# Mutations in a nanobody against a Penicillium inhibitor I9 domain

The target is the inhibitor I9 domain of the subtilisin-like serine protease EN45_076310 from Penicillium chrysogenum.

Target sequence: SYIVVMNDGVSTAQFETHRNWAANVHARTRSLKGGESGPGKHFDINGMKGYSASFDDRTVKDIASDPTVKYVEPDMVVN

Starting nanobody, numbered sequentially along the chain: QVQLQESGGGLVQAGGSLRLSCTASGRTSSLYTMGWFRQAPGKDREFVAAIVLSNGVTDNAGSVKGRFTISRDNAKNTVYLQMNSLKPEDTAVYYCAALPAKILEAESLFDYWGQGTQVTVSS

Folding the sequences together gives this model.
Amino acid sequence: SYIVVMNDGVSTAQFETHRNWAANVHARTRSLKGGESGPGKHFDINGMKGYSASFDDRTVKDIASDPTVKYVEPDMVVN
Amino acid sequence: QVQLQESGGGLVQAGGSLRLSCTASGRTSSLYTMGWFRQAPGKDREFVAAIVLSNGVTDNAGSVKGRFTISRDNAKNTVYLQMNSLKPEDTAVYYCAALPAKILEAESLFDYWGQGTQVTVSS
């Protein structure tokens, strides 16, 4: 799984829009392969917005290319 | 197609410093992340450091934090790894890697790899 971190200055509304979009991207990919749960818990810590997610490799690359995303890193659960 | 060329490796005594360079050529406008991995003899390849080219966000492995600094020169399509306070356990082949997404650390997602440069730290 992954942690998706949004750009500084992304609004709460933009963040929700992104997460909904990411869930839709995941659902299209999941219908072809299955197994991953998609976007999960989210956080806003002093303006730093992000969420955990379970995406396959193709989906995570699409998500990480979104202009509102600052970066994506592995959620430290290996395996 | 992207090609990565490392340079700057060599032999150095413990406590010394080296700076590695990695220059990208080809369709480099699609790259979002460049970074460094290393592999010591008999060990798995491990993440060292990476930088998101568009915004300068960096990440370093815990084992090198405070000693290694990754930086970029976008005009030259080049990233640098400044390695200070080198230890014998830093001895490895260092590989430059890149991918067309803003993803840090996930080795399996890096699409492009250099041929590697040897760094040897003598005690």

All structures and binding outcomes described here are computational predictions, and none has been measured.

## Val52 to Asp and Lys102 to Phe

Mutating the nanobody's Val52 to Asp and Lys102 to Phe was predicted to destabilize the complex. Val52, in CDR2, had grazed the target's Lys70 and Tyr71. Lys102, in CDR3, had rested against target Ser65 and hydrogen-bonded to the backbone of Asp66 and Val69, which a phenyl ring cannot do. The mutant could not be placed reliably, so its contacts were unknown.

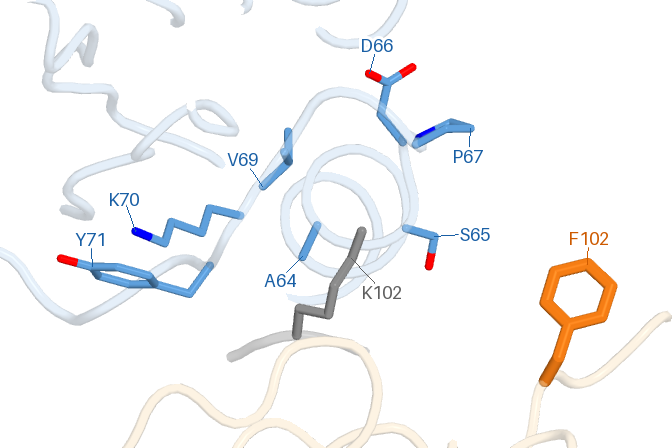
Lys102 to Phe overlaid on the earlier pose near target Ser65, Asp66 and Val69, with the old side chain gray, the new one orange and target residues blue. Here and below, any dashes link polar atoms that lie close in one sampled model; a bond that most other predictions lack is treated as absent in the text.

## Asn55 to Ser and Lys102 to Arg

With Asn55 changed to Ser and Lys102 to Arg, the modelled interface deteriorated. Asn55, in CDR2, had hydrogen-bonded to the backbone of target Lys70, which the shorter serine might not reach. Arginine kept the positive charge but presented it on a broad, flat group. The pose was uncertain, and either mutation could have been responsible.

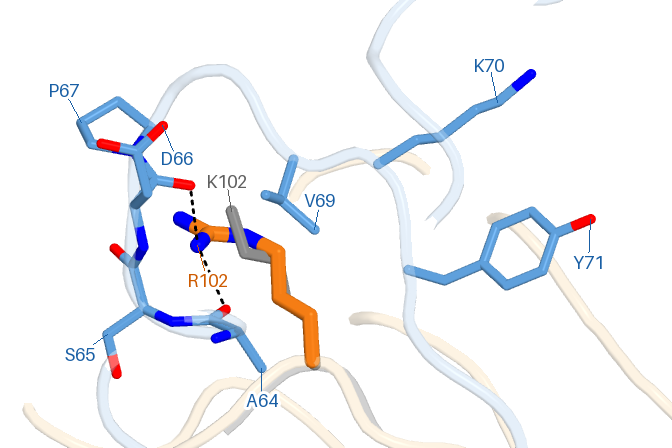
Lys102 to Arg beside target Ser65, Asp66 and Val69.

## Val57 to Thr and Leu109 to Ile

Val57 to Thr with Leu109 to Ile was predicted to destabilize the complex, leaving no dependable pose. Val57, in CDR2, had lain against target Lys70 and Tyr71, and Leu109, in CDR3, against target Tyr2, Asp57 and Lys61. Both mutations preserved size, but threonine adds polarity and isoleucine branches nearer the backbone.

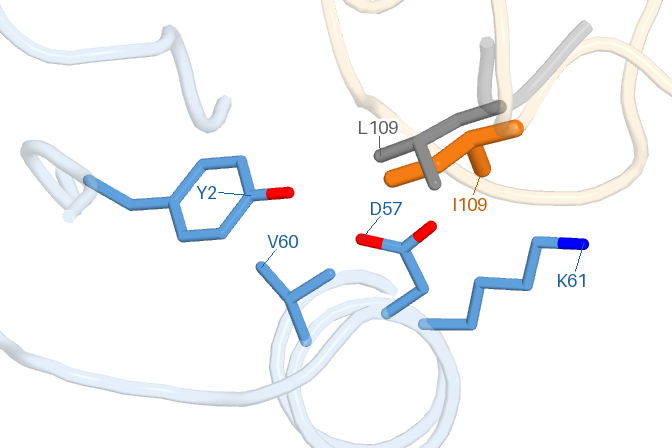
Leu109 to Ile with target Tyr2, Asp57, Val60 and Lys61.

## Ala101 to Gln and Lys102 to Met

The modelled interface deteriorated when Ala101 became Gln and Lys102 became Met. The small Ala101, in CDR3, had sat against Lys61 of the target's helix, where glutamine might be crowded. Methionine resembles the stem of lysine but lacks its hydrogen-bonding amine. With the pose unresolved, both explanations remained tentative.

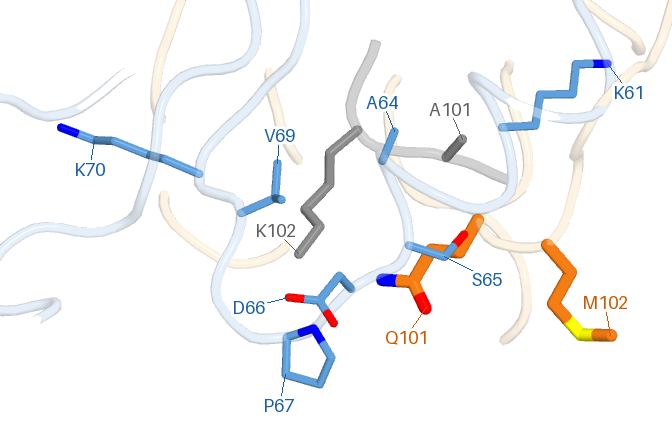
Ala101 to Gln and Lys102 to Met overlaid on the earlier pose near target Lys61, Ser65, Asp66 and Val69.

## Glu105 to Asp and Ala106 to Gly

Combining Glu105 to Asp with Ala106 to Gly was predicted to destabilize the complex. Both CDR3 residues had touched target Pro74, Ala106 only lightly, and Glu105 had lain near the like-charged target Glu73. Aspartate retained that charge, while glycine may have loosened the loop. No trustworthy pose emerged.

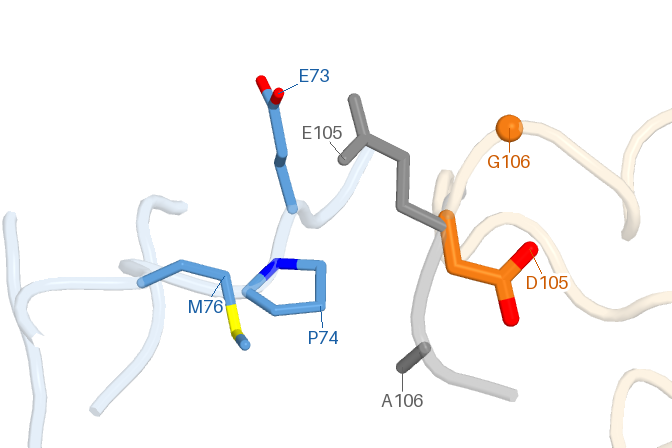
Glu105 to Asp and Ala106 to Gly near target Glu73 and Pro74.

## Leu104 to Asp and Leu109 to Ala

Leu104 to Asp and Leu109 to Ala together made the modelled interface deteriorate. Leu104, in CDR3, had leaned on target Tyr71 while pairing backbone to backbone with Val72 in the same strand. The mutant, whose placement was uncertain, had exchanged one nonpolar contact residue for a charge and shortened the other to a methyl group.

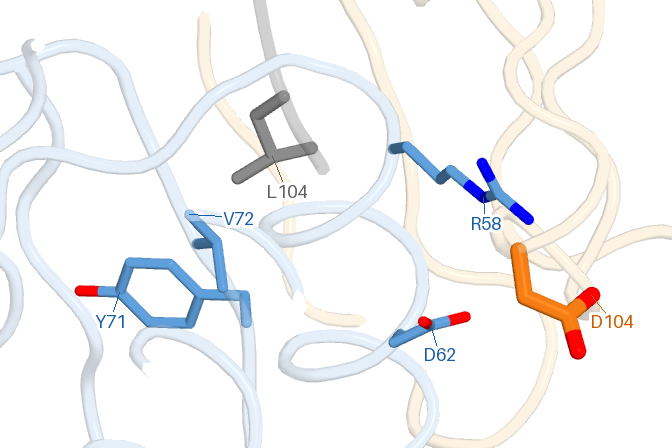
Leu104 to Asp overlaid on the earlier pose, with target Tyr71 and Val72.

## Lys102 to Asp and Leu109 to Lys

The mutant carrying Lys102 to Asp and Leu109 to Lys was predicted to form a less stable complex. Aspartate cannot donate hydrogen bonds to the backbone carbonyls that presumably received the amine of Lys102. Lysine at 109 could also have been repelled by target Lys61, although the model settled on no clear pose.

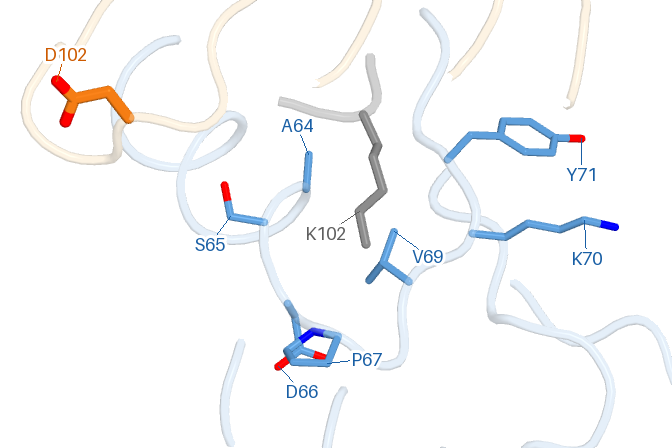
Lys102 to Asp overlaid on the earlier pose near target Asp66 and Val69.

## Leu104 to Gly and Ala106 to Asp

On changing Leu104 to Gly and Ala106 to Asp, the modelled interface deteriorated and the pose became doubtful. Glycine left no side chain to cover target Tyr71, and aspartate added an acid beside target Pro74, next in sequence to Glu73. The starting nanobody remained the best design so far.

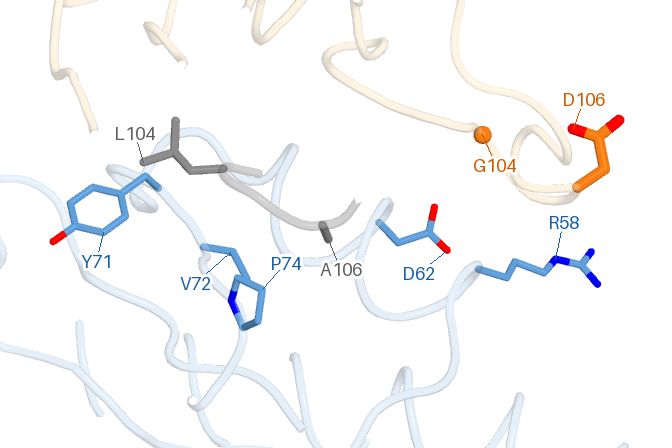
Leu104 to Gly and Ala106 to Asp overlaid on the earlier pose, with target Tyr71, Val72 and Pro74.

## Glu105 to Gly

Glu105 to Gly was predicted to stabilize the complex. Glycine kept only a faint contact with target Pro74, but it removed the carboxylate near target Glu73. Relief of that repulsion probably outweighed the lost packing, consistent with the earlier aspartate mutant, which had kept the charge. This became the best design so far.

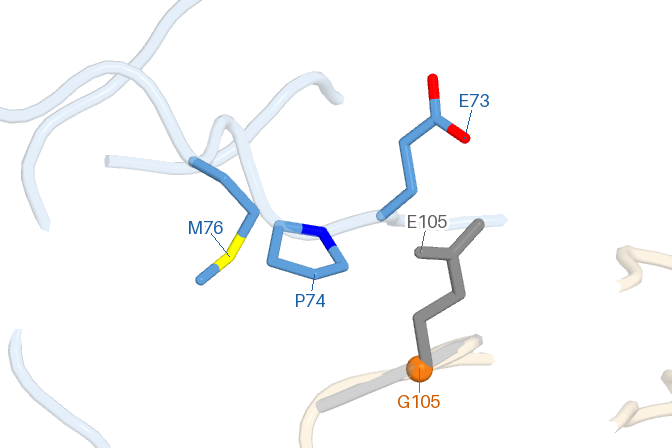
Glu105 to Gly beside target Glu73 and Pro74.

## Val57 to Asn and Lys102 to Asn

In the Gly105 design, Val57 to Asn with Lys102 to Asn was predicted to destabilize the complex severely. Asparagine can donate hydrogen bonds, but is probably too short to reach the backbone of target Asp66 and Val69 as Lys102 had. Asn57 also brought a polar group to the site facing target Lys70 and Tyr71. The mutant had no reliable pose.

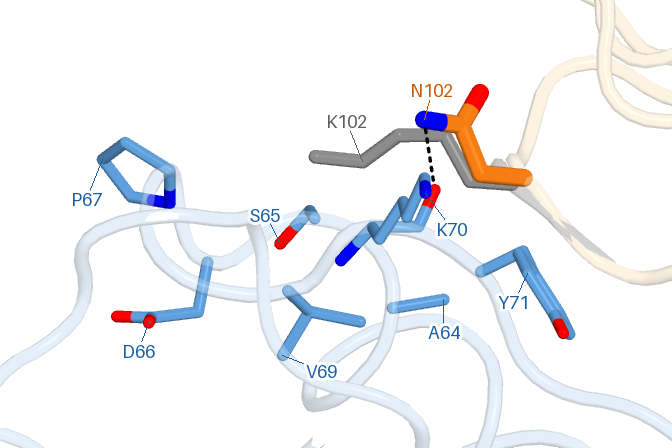
Lys102 to Asn near target Asp66 and Val69.

## Asp59 to Thr and Ser108 to His

The modelled interface improved with Asp59 to Thr and Ser108 to His. Asp59, in CDR2, had been another acid close to target Glu73, whereas the neutral threonine made no persistent contact. In CDR3, Ser108 had only brushed target Asp57, and the longer histidine hydrogen-bonded to it. Either change could explain the gain, and both were carried into the best design so far.

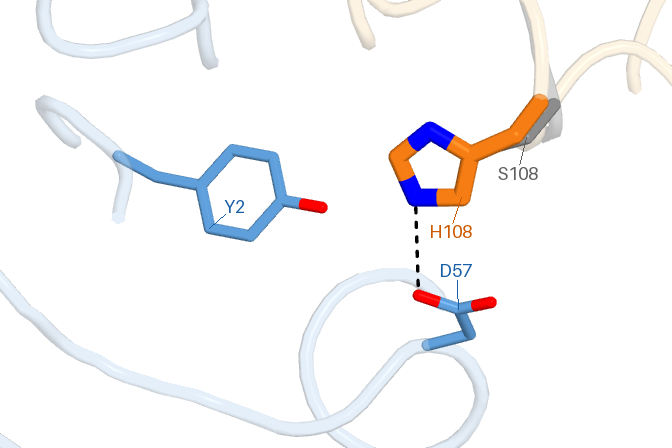
Ser108 to His with target Tyr2 and Asp57.

## Leu104 to Phe

Leu104 to Phe made the modelled interface deteriorate sharply. Like leucine, phenylalanine lay against target Tyr71 and kept the backbone pairing with Val72, so the contacts did not explain the loss. The larger, rigid ring may have fitted less well. Because this mutation stood alone, it showed that hydrophobicity was not enough here.

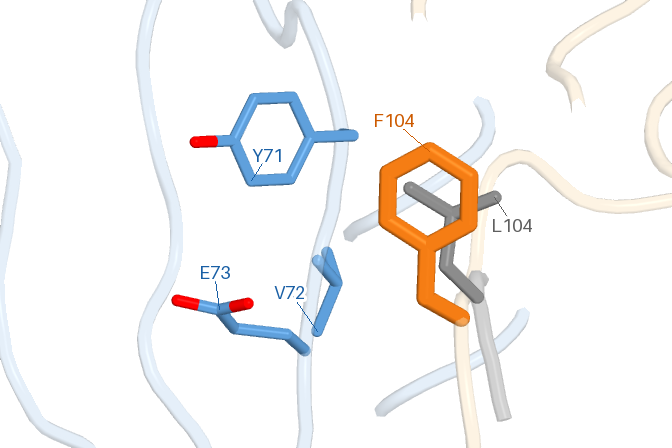
Leu104 to Phe with target Tyr71, Val72 and Glu73.

## Asn55 to Gly and Asp111 to Ser

Replacing Asn55 with Gly and Asp111 with Ser was predicted to destabilize the complex. The hydrogen bond from Asn55 to the backbone of target Lys70 disappeared, as did the salt bridge between Asp111, in CDR3, and target Lys61. Neither new residue held a lasting contact, and the cost could not be divided between them.

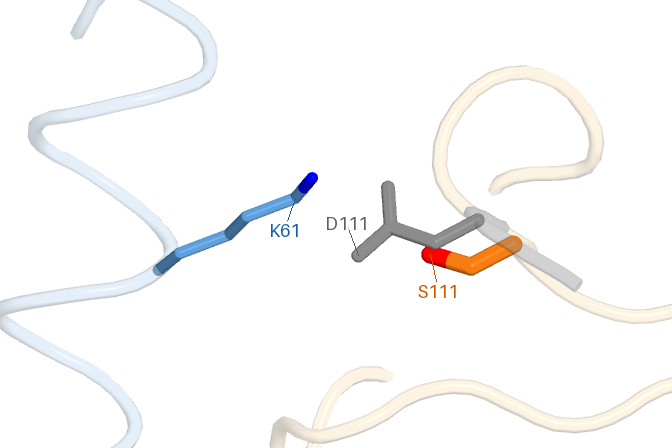
Asp111 to Ser near target Lys61.

## Val57 to Pro and Leu104 to Val

With Val57 mutated to Pro and Leu104 to Val, the modelled interface deteriorated. Proline still lay against target Lys70 and Tyr71, but the nearby Asn55 lost its hydrogen bond, perhaps because CDR2 was reshaped. Val104 kept the backbone pairing with target Val72, yet its shorter side chain met Glu73 instead of Tyr71.

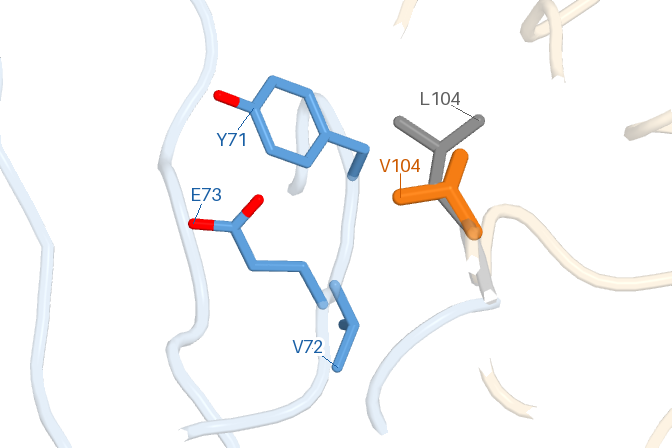
Leu104 to Val with target Tyr71, Val72 and Glu73.

## Ile103 to Val and Leu104 to Thr

Ile103 to Val with Leu104 to Thr was predicted to destabilize the complex greatly. Ile103, in CDR3, had nestled between the target's helix and strand, against Val60, Lys61, Ala64 and Val72. Valine merely skimmed Ala64 and Val72, while Thr104 kept its backbone pairing but lost target Tyr71. The pose shifted, suggesting that this nonpolar pair helped seat the loop.

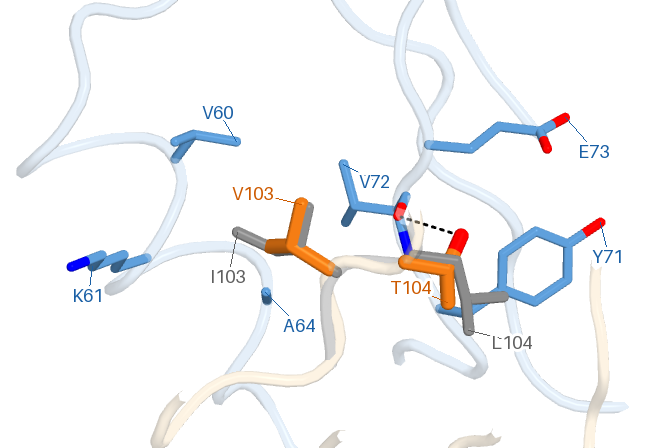
Ile103 to Val and Leu104 to Thr among target Val60, Lys61, Ala64, Tyr71 and Val72.

## Leu104 to Phe and Ala106 to Ser

When Leu104 to Phe was paired with Ala106 to Ser, the modelled interface deteriorated markedly. Phe104 again preserved the contacts with target Tyr71 and Val72. Ala106 had lightly touched target Tyr2 and Pro74, and serine reached only Pro74. Phenylalanine alone had already caused a large loss, which serine did not repair.

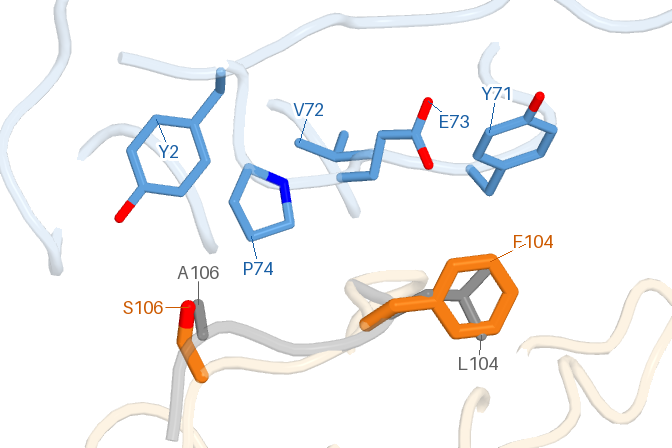
Leu104 to Phe and Ala106 to Ser with target Tyr2, Tyr71, Val72 and Pro74.

## Pro100 to Glu and Leu104 to Trp

A strong destabilization of the complex was predicted for Pro100 to Glu with Leu104 to Trp. Pro100 had scarcely met target Ser65, but its ring may have braced CDR3. Tryptophan brought still more bulk than phenylalanine to the position facing target Tyr71. Without a credible pose, neither explanation could be checked.

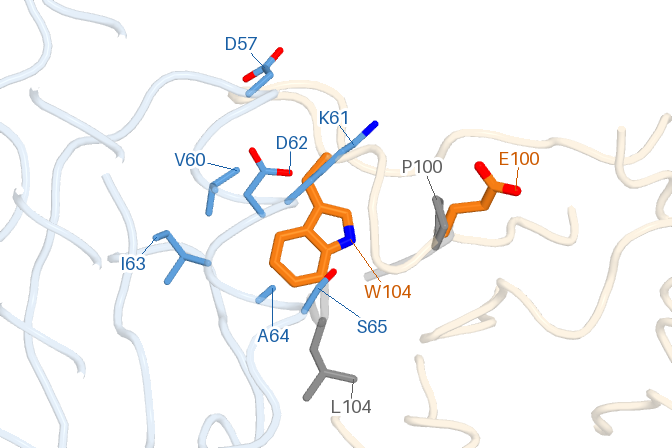
Pro100 to Glu and Leu104 to Trp overlaid on the earlier pose, with target Val60, Lys61, Ala64 and Ser65.

## Tyr32 to Lys and Val57 to Gly

Tyr32 to Lys with Val57 to Gly was predicted to stabilize the complex. In CDR1, the marginal contact of Tyr32 with target Ser65 vanished, and Gly57 only grazed target Lys70 and Tyr71. Elsewhere, Thr59 gained a hydrogen bond to target Glu73 and Lys102 one to the backbone of target Ala64, while Leu109 lost its packing and Asp111 its salt bridge with target Lys61. The benefit therefore seemed indirect, perhaps from the loops settling differently. Both mutations entered the best design so far.

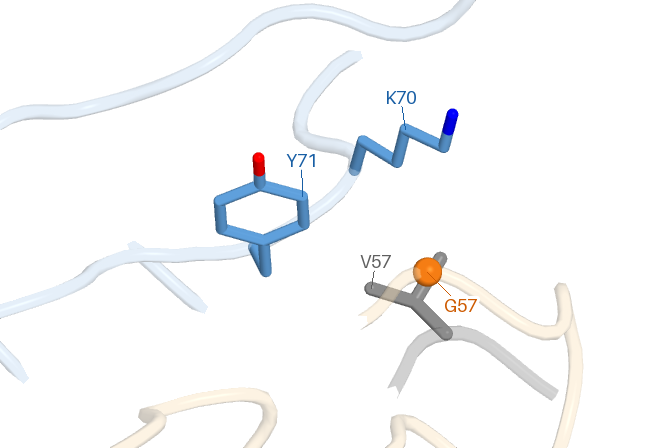
Val57 to Gly beside target Lys70 and Tyr71.

## Thr59 to Leu and Leu104 to Glu

The modelled interface deteriorated steeply with Thr59 to Leu and Leu104 to Glu. Leucine lacked the hydroxyl with which Thr59 had bonded to target Glu73. Glutamate replaced the nonpolar contact on target Tyr71 with a charge that Glu73 could repel. The pose was too uncertain to confirm either effect.

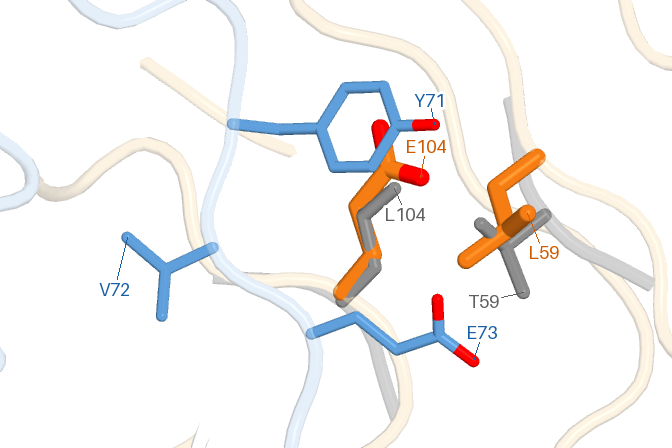
Thr59 to Leu and Leu104 to Glu near target Tyr71, Val72 and Glu73.

## What the target wants from a binder

The best design overall carried Tyr32 to Lys, Val57 to Gly, Asp59 to Thr, Glu105 to Gly and Ser108 to His. Its modelled interface was confidently placed and far better than that of the starting nanobody.

Final sequence: QVQLQESGGGLVQAGGSLRLSCTASGRTSSLKTMGWFRQAPGKDREFVAAIVLSNGGTTNAGSVKGRFTISRDNAKNTVYLQMNSLKPEDTAVYYCAALPAKILGAEHLFDYWGQGTQVTVSS

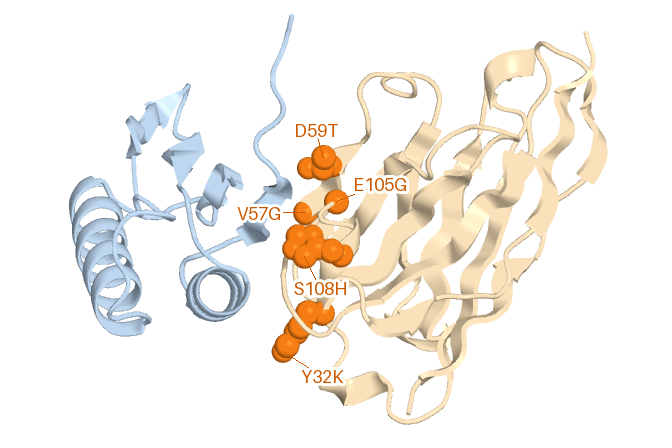
The final complex, with the target pale blue, the nanobody pale orange and the side chains that differ from the start as orange spheres.

The predictions favored an interface centred on binder residues 102 to 104, with the backbone of 102 and 104 paired to target Val72. Position 102 suited lysine, whose long, amine-tipped side chain could reach the backbone of target Ala64, Asp66 and Val69. Position 103 suited isoleucine, filling the space between helix and strand, and 104 suited leucine against target Tyr71. Every mutant altered at these positions fared worse, although only Leu104 to Phe was tested alone.

Around this core, the predictions favored Asn55 bonding to the backbone of target Lys70, and His108 and Leu109 engaging target Asp57. Near target Glu73 they favored neutral residues, with glycine at 105 and a hydrogen-bonding threonine at 59. Close packing at binder positions 32 and 57 and the Asp111 salt bridge appeared dispensable. They argued against acids facing Glu73, aromatic bulk at 104, and shorter or polar replacements for Ile103 and Leu104.